# Side-chain preferences of a nanobody against a stress-response A/B barrel protein

The target, a stress-response A/B barrel domain-containing protein from Gammaproteobacteria: MIRHILLIKFKASVQSSQITAVKTLFETMPDKIEGVVDVEWGLNDSPEGMNKNFTHAVLMTFADEAARARYLPHPQHEALKEEFVPLLDDIIVFDYPV

The starting binder, a 122-residue nanobody: EVQLVESGGGLVQPGGSLRLSCAASGFTLSKAFTSWVRQAPGKGLEWIGRIGPTGFTHYNPSLESLVTISRDNSKNTLYLQMNSLRAEDTATYYCARNSDFAGKSVEDLDYWGQGTTVTVSS

This is the structural model for those sequences.
Amino acid sequence: MIRHILLIKFKASVQSSQITAVKTLFETMPDKIEGVVDVEWGLNDSPEGMNKNFTHAVLMTFADEAARARYLPHPQHEALKEEFVPLLDDIIVFDYPV
Amino acid sequence: EVQLVESGGGLVQPGGSLRLSCAASGFTLSKAFTSWVRQAPGKGLEWIGRIGPTGFTHYNPSLESLVTISRDNSKNTLYLQMNSLRAEDTATYYCARNSDFAGKSVEDLDYWGQGTTVTVSS
């Protein structure tokens, strides 16, 4: 399996309804793309003062490398990016095998 | 029950403008991808564009300069603004919900309105 982590900083102009829409789009990926095993969405509530203004996280799990390779160019993922990427001030992407 | 009802069609002069409305019920437009489609007399269906949950729009490149899709979430209503209309824009115009939010074709639409007719004639 592969973990795919997004750490998200939204633009100041982004409305909460748009953030909720992005959350829903990510959460539908397991139903839309074969090999997307699970998606978690969370608020950054770390108390340590080290969050660097990243407010949200996505943790996606792929079944294997082939599943990740199908996901990245997948039309459903491209539509998600069209909705999501314009809202970003910054993003960190971190993947690792498990 | 999912329903989509178009309105605002009619006769318009060449070079004129028109805004079509699509009232949705049975689902929330801000949680869906929705599209506009048209069919000119004797022609096939032509996908015009879509609007996504965050408000991002995607258009058929051949129509992008003529149309603007917008949405009023408080009224659960979708709009199609058309400008600089020509005789070739005479068609029945439909709104529809995307079954696959990636879709850019009529095959990706699961619920359709009944349509509203626009006639562009001098």

Numbering is sequential along each chain and follows no antibody scheme. The site is a helical surface that mixes hydrophobic residues, including L25, M29 and L87, with the acidic pair E82 and E83. In the binder's CDR1, F33 rests against target L25 and E83. In CDR2, R50 forms a salt bridge with target E82 and T54 hydrogen-bonds to E83, while CDR3 reaches target M29, K32, P75 and Q76.

Every gain, loss or lack of change described here is a computational estimate, as are the structures. Each mutant is made from, and compared with, the best design so far, called the template.

## The CDR2 turn and the tip of CDR3

The paired swap T54→M/A102→L is predicted to weaken binding greatly. In the template, binder T54 hydrogen-bonds through its backbone to target Q18 and E83, and through its hydroxyl to E83, while binder A102 rests against target P75. The mutant cannot be placed reliably on the target, so its contacts are unknown. Losing the hydroxyl is a plausible cause, but the effects of the two swaps cannot be separated.

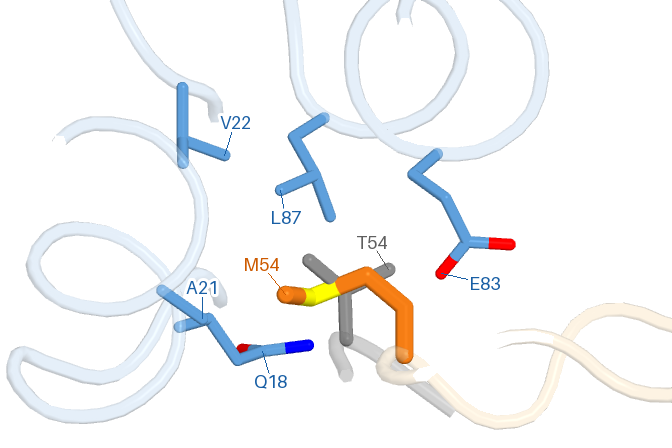
T54→M beside target Q18, E83 and L87, with the old side chain in gray, the new one in orange and target residues in blue. Each close-up shows one of several predicted models, with close polar atoms joined by dashes; some don't hold up in repeat predictions, and the text doesn't count them.

G52→K scores far below the template. Binder G52 only grazes target E83, and the lysine mutant has no dependable binding geometry. A positive charge might seem suited to this acidic neighbourhood, but there is probably too little room for a long side chain.

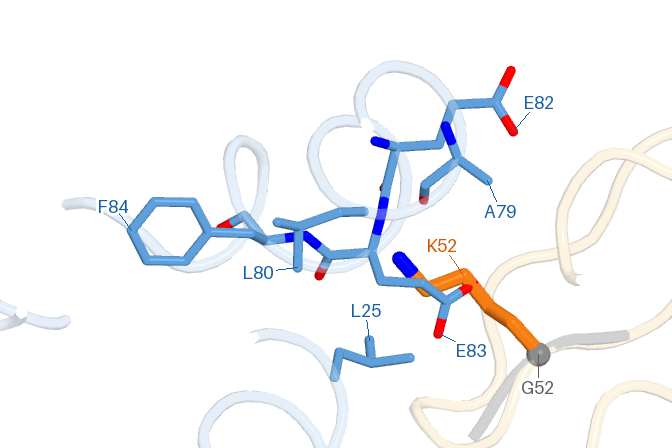
G52→K laid onto the template's pose, near target L25, A79, E82 and E83.

With A102→G, predicted binding is essentially unchanged. The alanine's contact with target P75 gives way to a faint one between glycine and target A79, suggesting that the methyl group contributes little. The template keeps alanine.

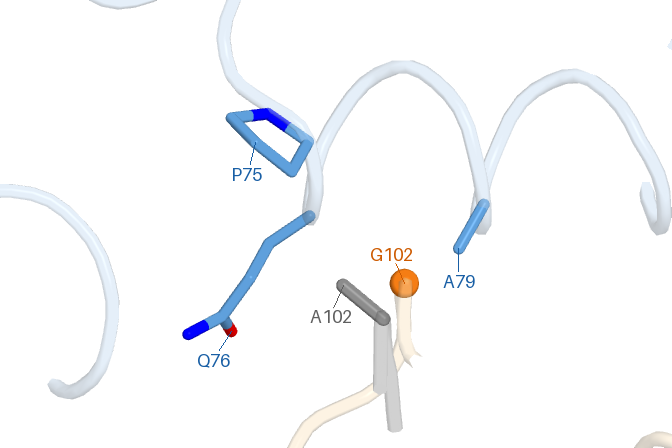
A102→G with target P75, Q76 and A79.

T54→Q is predicted to destabilize the complex severely, and no trustworthy structure emerges. Glutamine can form hydrogen bonds, but its polar group lies farther from the backbone than threonine's hydroxyl. It probably cannot reproduce the close fit to target E83.

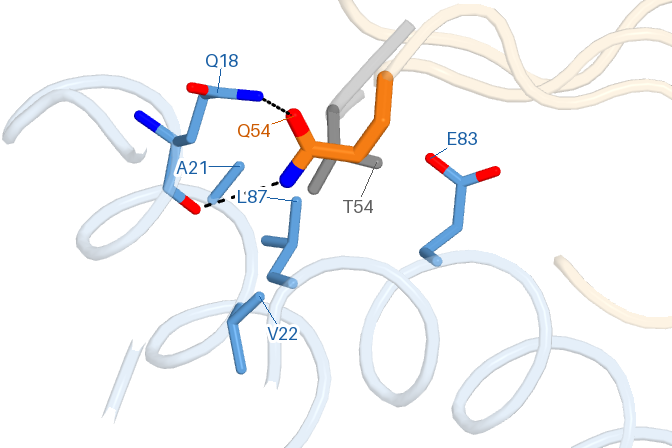
T54→Q with target Q18, A21, E83 and L87.

The T54→Y mutant scores far below the template, again without a settled position on the target. Tyrosine retains a hydroxyl but carries it at the end of a bulky ring. Together with methionine and glutamine, it suggests that the space between target Q18, E83 and L87 suits a small residue.

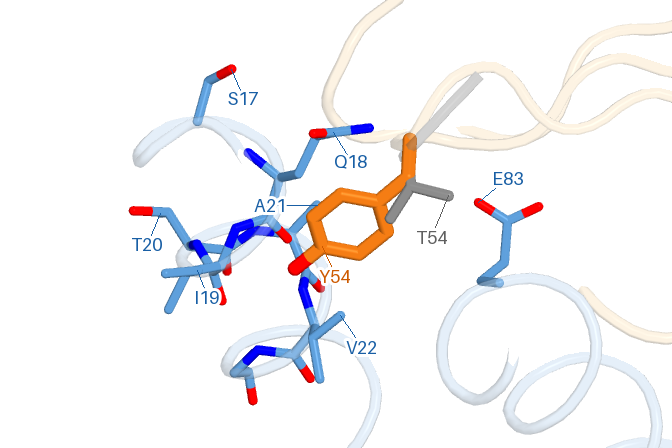
T54→Y laid onto the template's pose, near target Q18, A21, V22 and E83.

## The surface around target L25 and Q76

F33→W scores about level with the template and is not carried forward. Tryptophan keeps the contacts with target L25 and E83, reaches A79 and adds a hydrogen bond to E83. However, binder T54 loses its packing against target Q18, as does binder F56 against E83, so gains and losses may cancel.

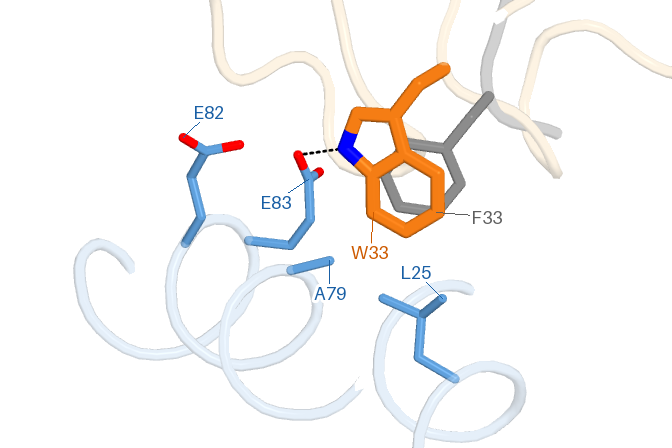
F33→W with target L25, A79, E82 and E83.

P53→L is predicted to strengthen binding, and this mutant becomes the template. Where proline leans on target E83, leucine reaches A21, T24 and L25 and makes a backbone hydrogen bond to E83. The benefit plausibly comes from covering more nonpolar surface and from gaining a backbone NH, which proline lacks. Binder T54 loses its bond to the E83 backbone, but binder D100 and F101 settle against target Q76 and T28, respectively.

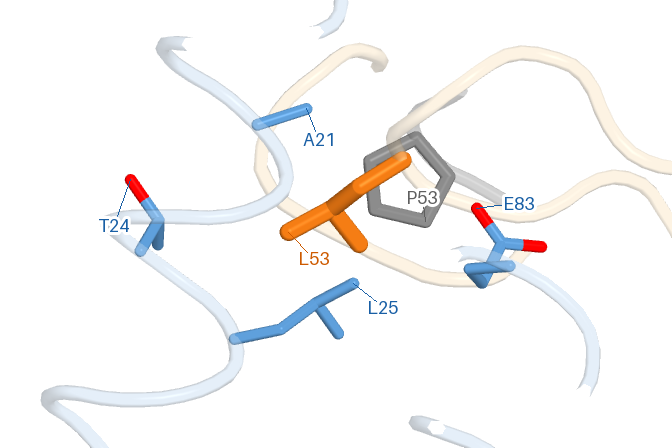
P53→L with target A21, T24, L25 and E83.

In CDR3, D100→S is predicted to diminish binding. Serine still hydrogen-bonds to target Q76 but no longer nestles against it. Aspartate's size may matter, as may its negative charge near target K32, and it stays in the template.

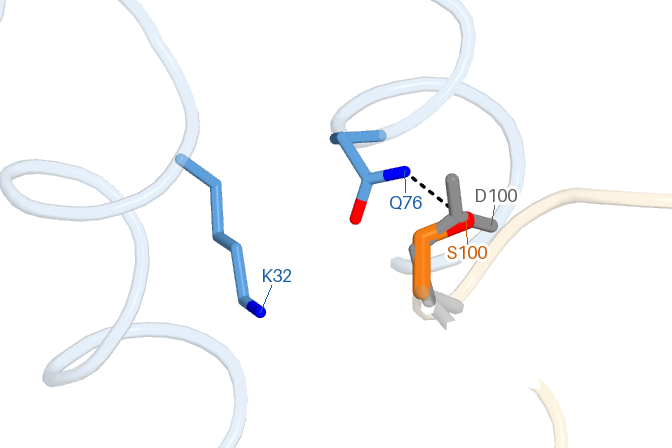
D100→S with target K32 and Q76.

## The edge formed by target E82, E83 and P86

F56→R is predicted to weaken binding sharply. The phenylalanine lies across target E82, E83 and P86, whereas the arginine mutant yields no reliable arrangement. Nearby glutamates do not guarantee a useful salt bridge, and this position may chiefly face their aliphatic stems and the proline ring.

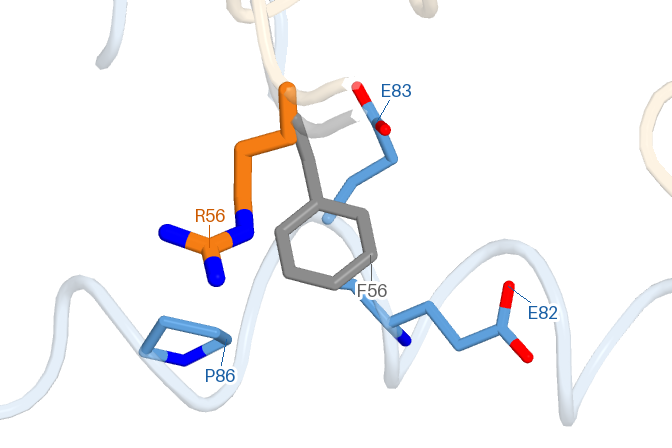
F56→R with target E82, E83 and P86.

F56→K also scores far below the template, with its placement unresolved. There are no new contacts to interpret, but the result supports the inference that a long, charged side chain is a poor substitute for nonpolar packing here.

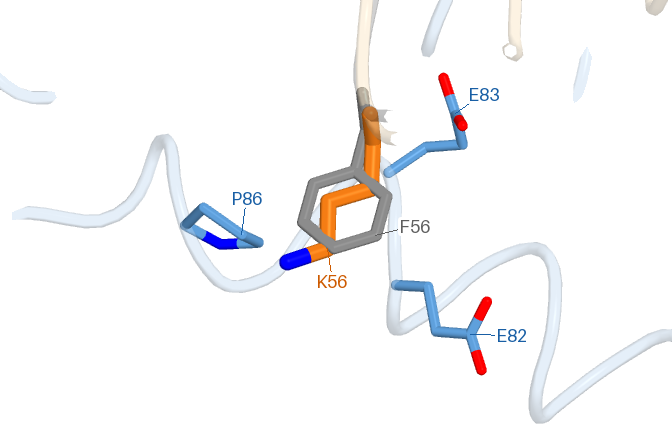
F56→K with target E82, E83 and P86.

F56→I is predicted to stabilize the complex and joins L53 in the template. Isoleucine gives up the contact with target E82 but keeps E83 and P86, and binder F101 gains contact with target K32. A compact hydrophobic group appears to fit this edge better than an aromatic ring.

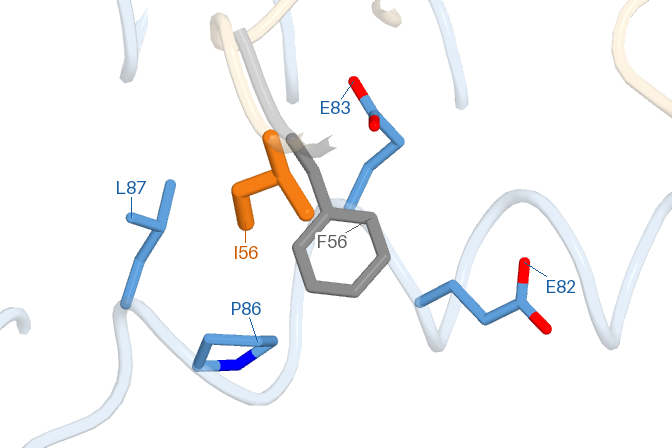
F56→I with target E82, E83, P86 and L87.

The double mutant K31→T/I56→R scores below the template. Neither lysine nor threonine at binder position 31 engages the target steadily, and arginine only skims target E82, E83 and P86. Binder F33 also loses contact with target L25, and binder K104 its salt bridge to E82. Arginine is the likelier cause, given its earlier result, although K31→T is not tested alone.

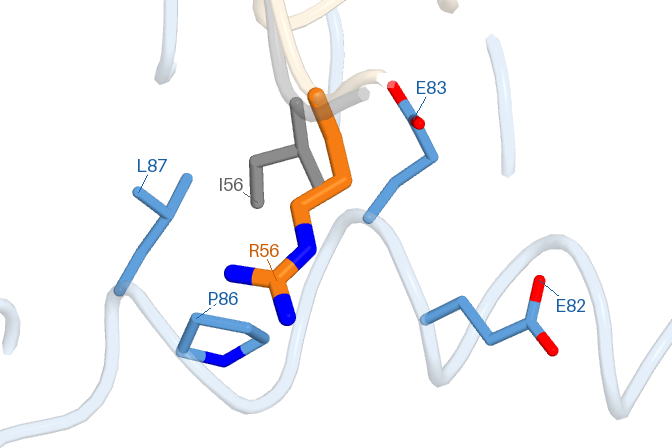
I56→R with target E82, E83, P86 and L87.

## The stretch from target A21 to K32 and its neighbours

F33→H/F101→Y is predicted to diminish binding. Histidine keeps the contact with target E83 but loses L25. Tyrosine stays against target L25 and K32, trades T28 for M29 and makes a backbone hydrogen bond to Q76, while binder D100 loses a salt bridge with target K32. Both swaps add polarity beside a hydrophobic patch, which may be unfavorable, but neither can be blamed individually.

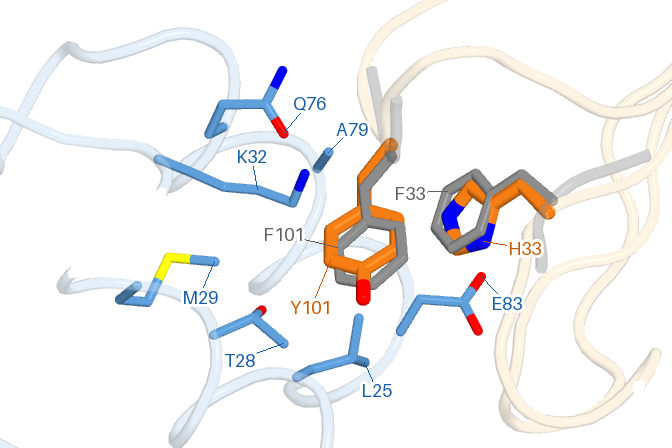
F33→H/F101→Y with target L25, T28, M29, K32, Q76 and E83.

L53→V is predicted to destabilize the complex greatly. Valine retains target L25 and the backbone bond to E83, but touches A21 in place of T24. Elsewhere, binder F33 and F101 lose contact with target L25 and T28, respectively, and binder D100 loses its salt bridge to K32. Leucine's extra reach may help to seat all three loops, which would explain why so modest a swap costs so much.

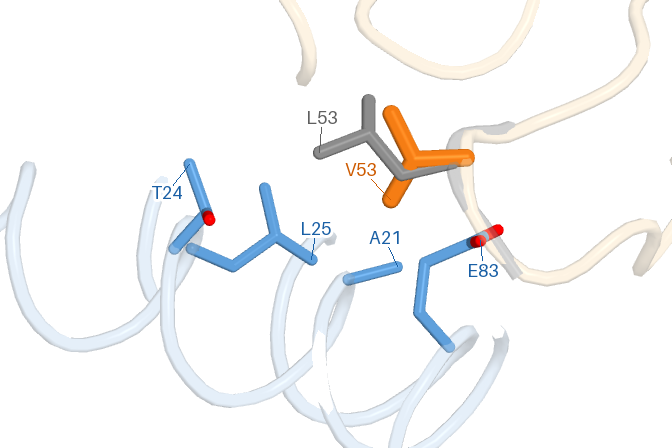
L53→V with target A21, T24, L25 and E83.

In CDR1, K31→M is predicted to boost binding and enters the template. Lysine has no lasting contact with the target, and methionine only brushes target T24. Removing a charge at the rim may help, but the contacts alone hardly explain the gain.

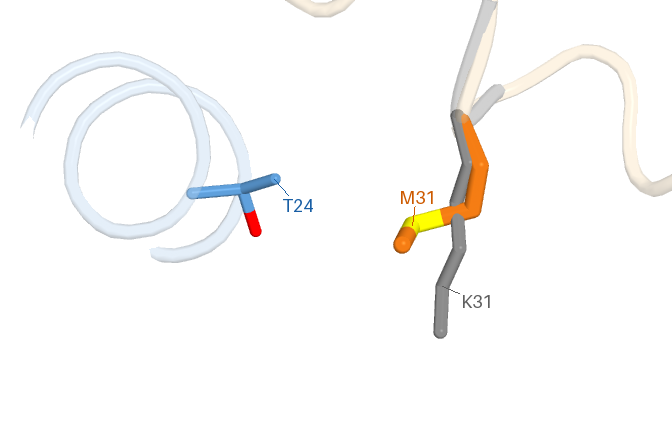
K31→M with target T24.

S99→A/A102→G scores above the template, and both swaps are kept. Binder position 99 has no steady target contact before or after, and the light touches of position 102 on target P75, Q76 and A79 narrow to A79. The new packing appears elsewhere, with binder M31, D100 and F101 meeting target T24, Q76 and M29, respectively, perhaps because CDR3 settles differently. A102→G alone is neutral on the starting template, but that different background prevents assigning the gain to S99→A.

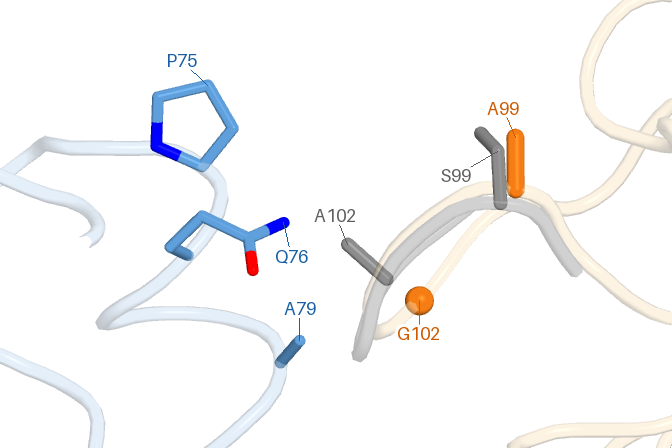
S99→A/A102→G with target P75, Q76 and A79.

## The interface as a whole

The best design carries K31→M/P53→L/F56→I/S99→A/A102→G. It scores far above the starting nanobody, and its interface is predicted with confidence.

Its sequence: EVQLVESGGGLVQPGGSLRLSCAASGFTLSMAFTSWVRQAPGKGLEWIGRIGLTGITHYNPSLESLVTISRDNSKNTLYLQMNSLRAEDTATYYCARNADFGGKSVEDLDYWGQGTTVTVSS

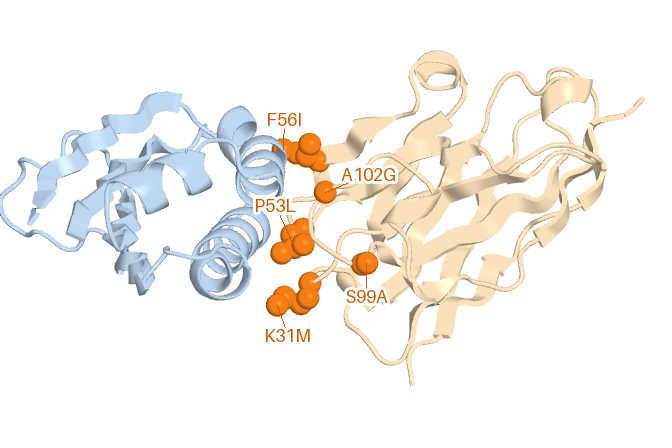
The whole final complex, with the target in pale blue, the binder in pale orange and side chains that differ from the start as orange spheres.

The predictions favor a binder that holds the target's acidic pair with precise polar contacts and covers the nonpolar surface on either side. Binder T54 supplies a small hydrogen-bonding side chain at target E83, while binder R50 and K104, neither of them varied, form salt bridges with E82. Position 53 does best with leucine's reach toward target T24 and L25, and position 56 with a compact hydrophobe against P86 and L87.

Outside CDR2, the predictions favor phenylalanine or tryptophan at binder position 33, aspartate at 100 beside target K32 and Q76, and phenylalanine at 101 across target L25, T28, M29 and K32. Methionine at 31 and the pairing of alanine at 99 with glycine at 102 add to predicted binding from the rim.

The swaps to avoid, on this computed evidence, are lysine at binder position 52, larger residues at 54, valine at 53, serine at 100, and more polar rings at 33 and 101 together. Positive charge at 56 is also disfavored, despite the target glutamates next to it.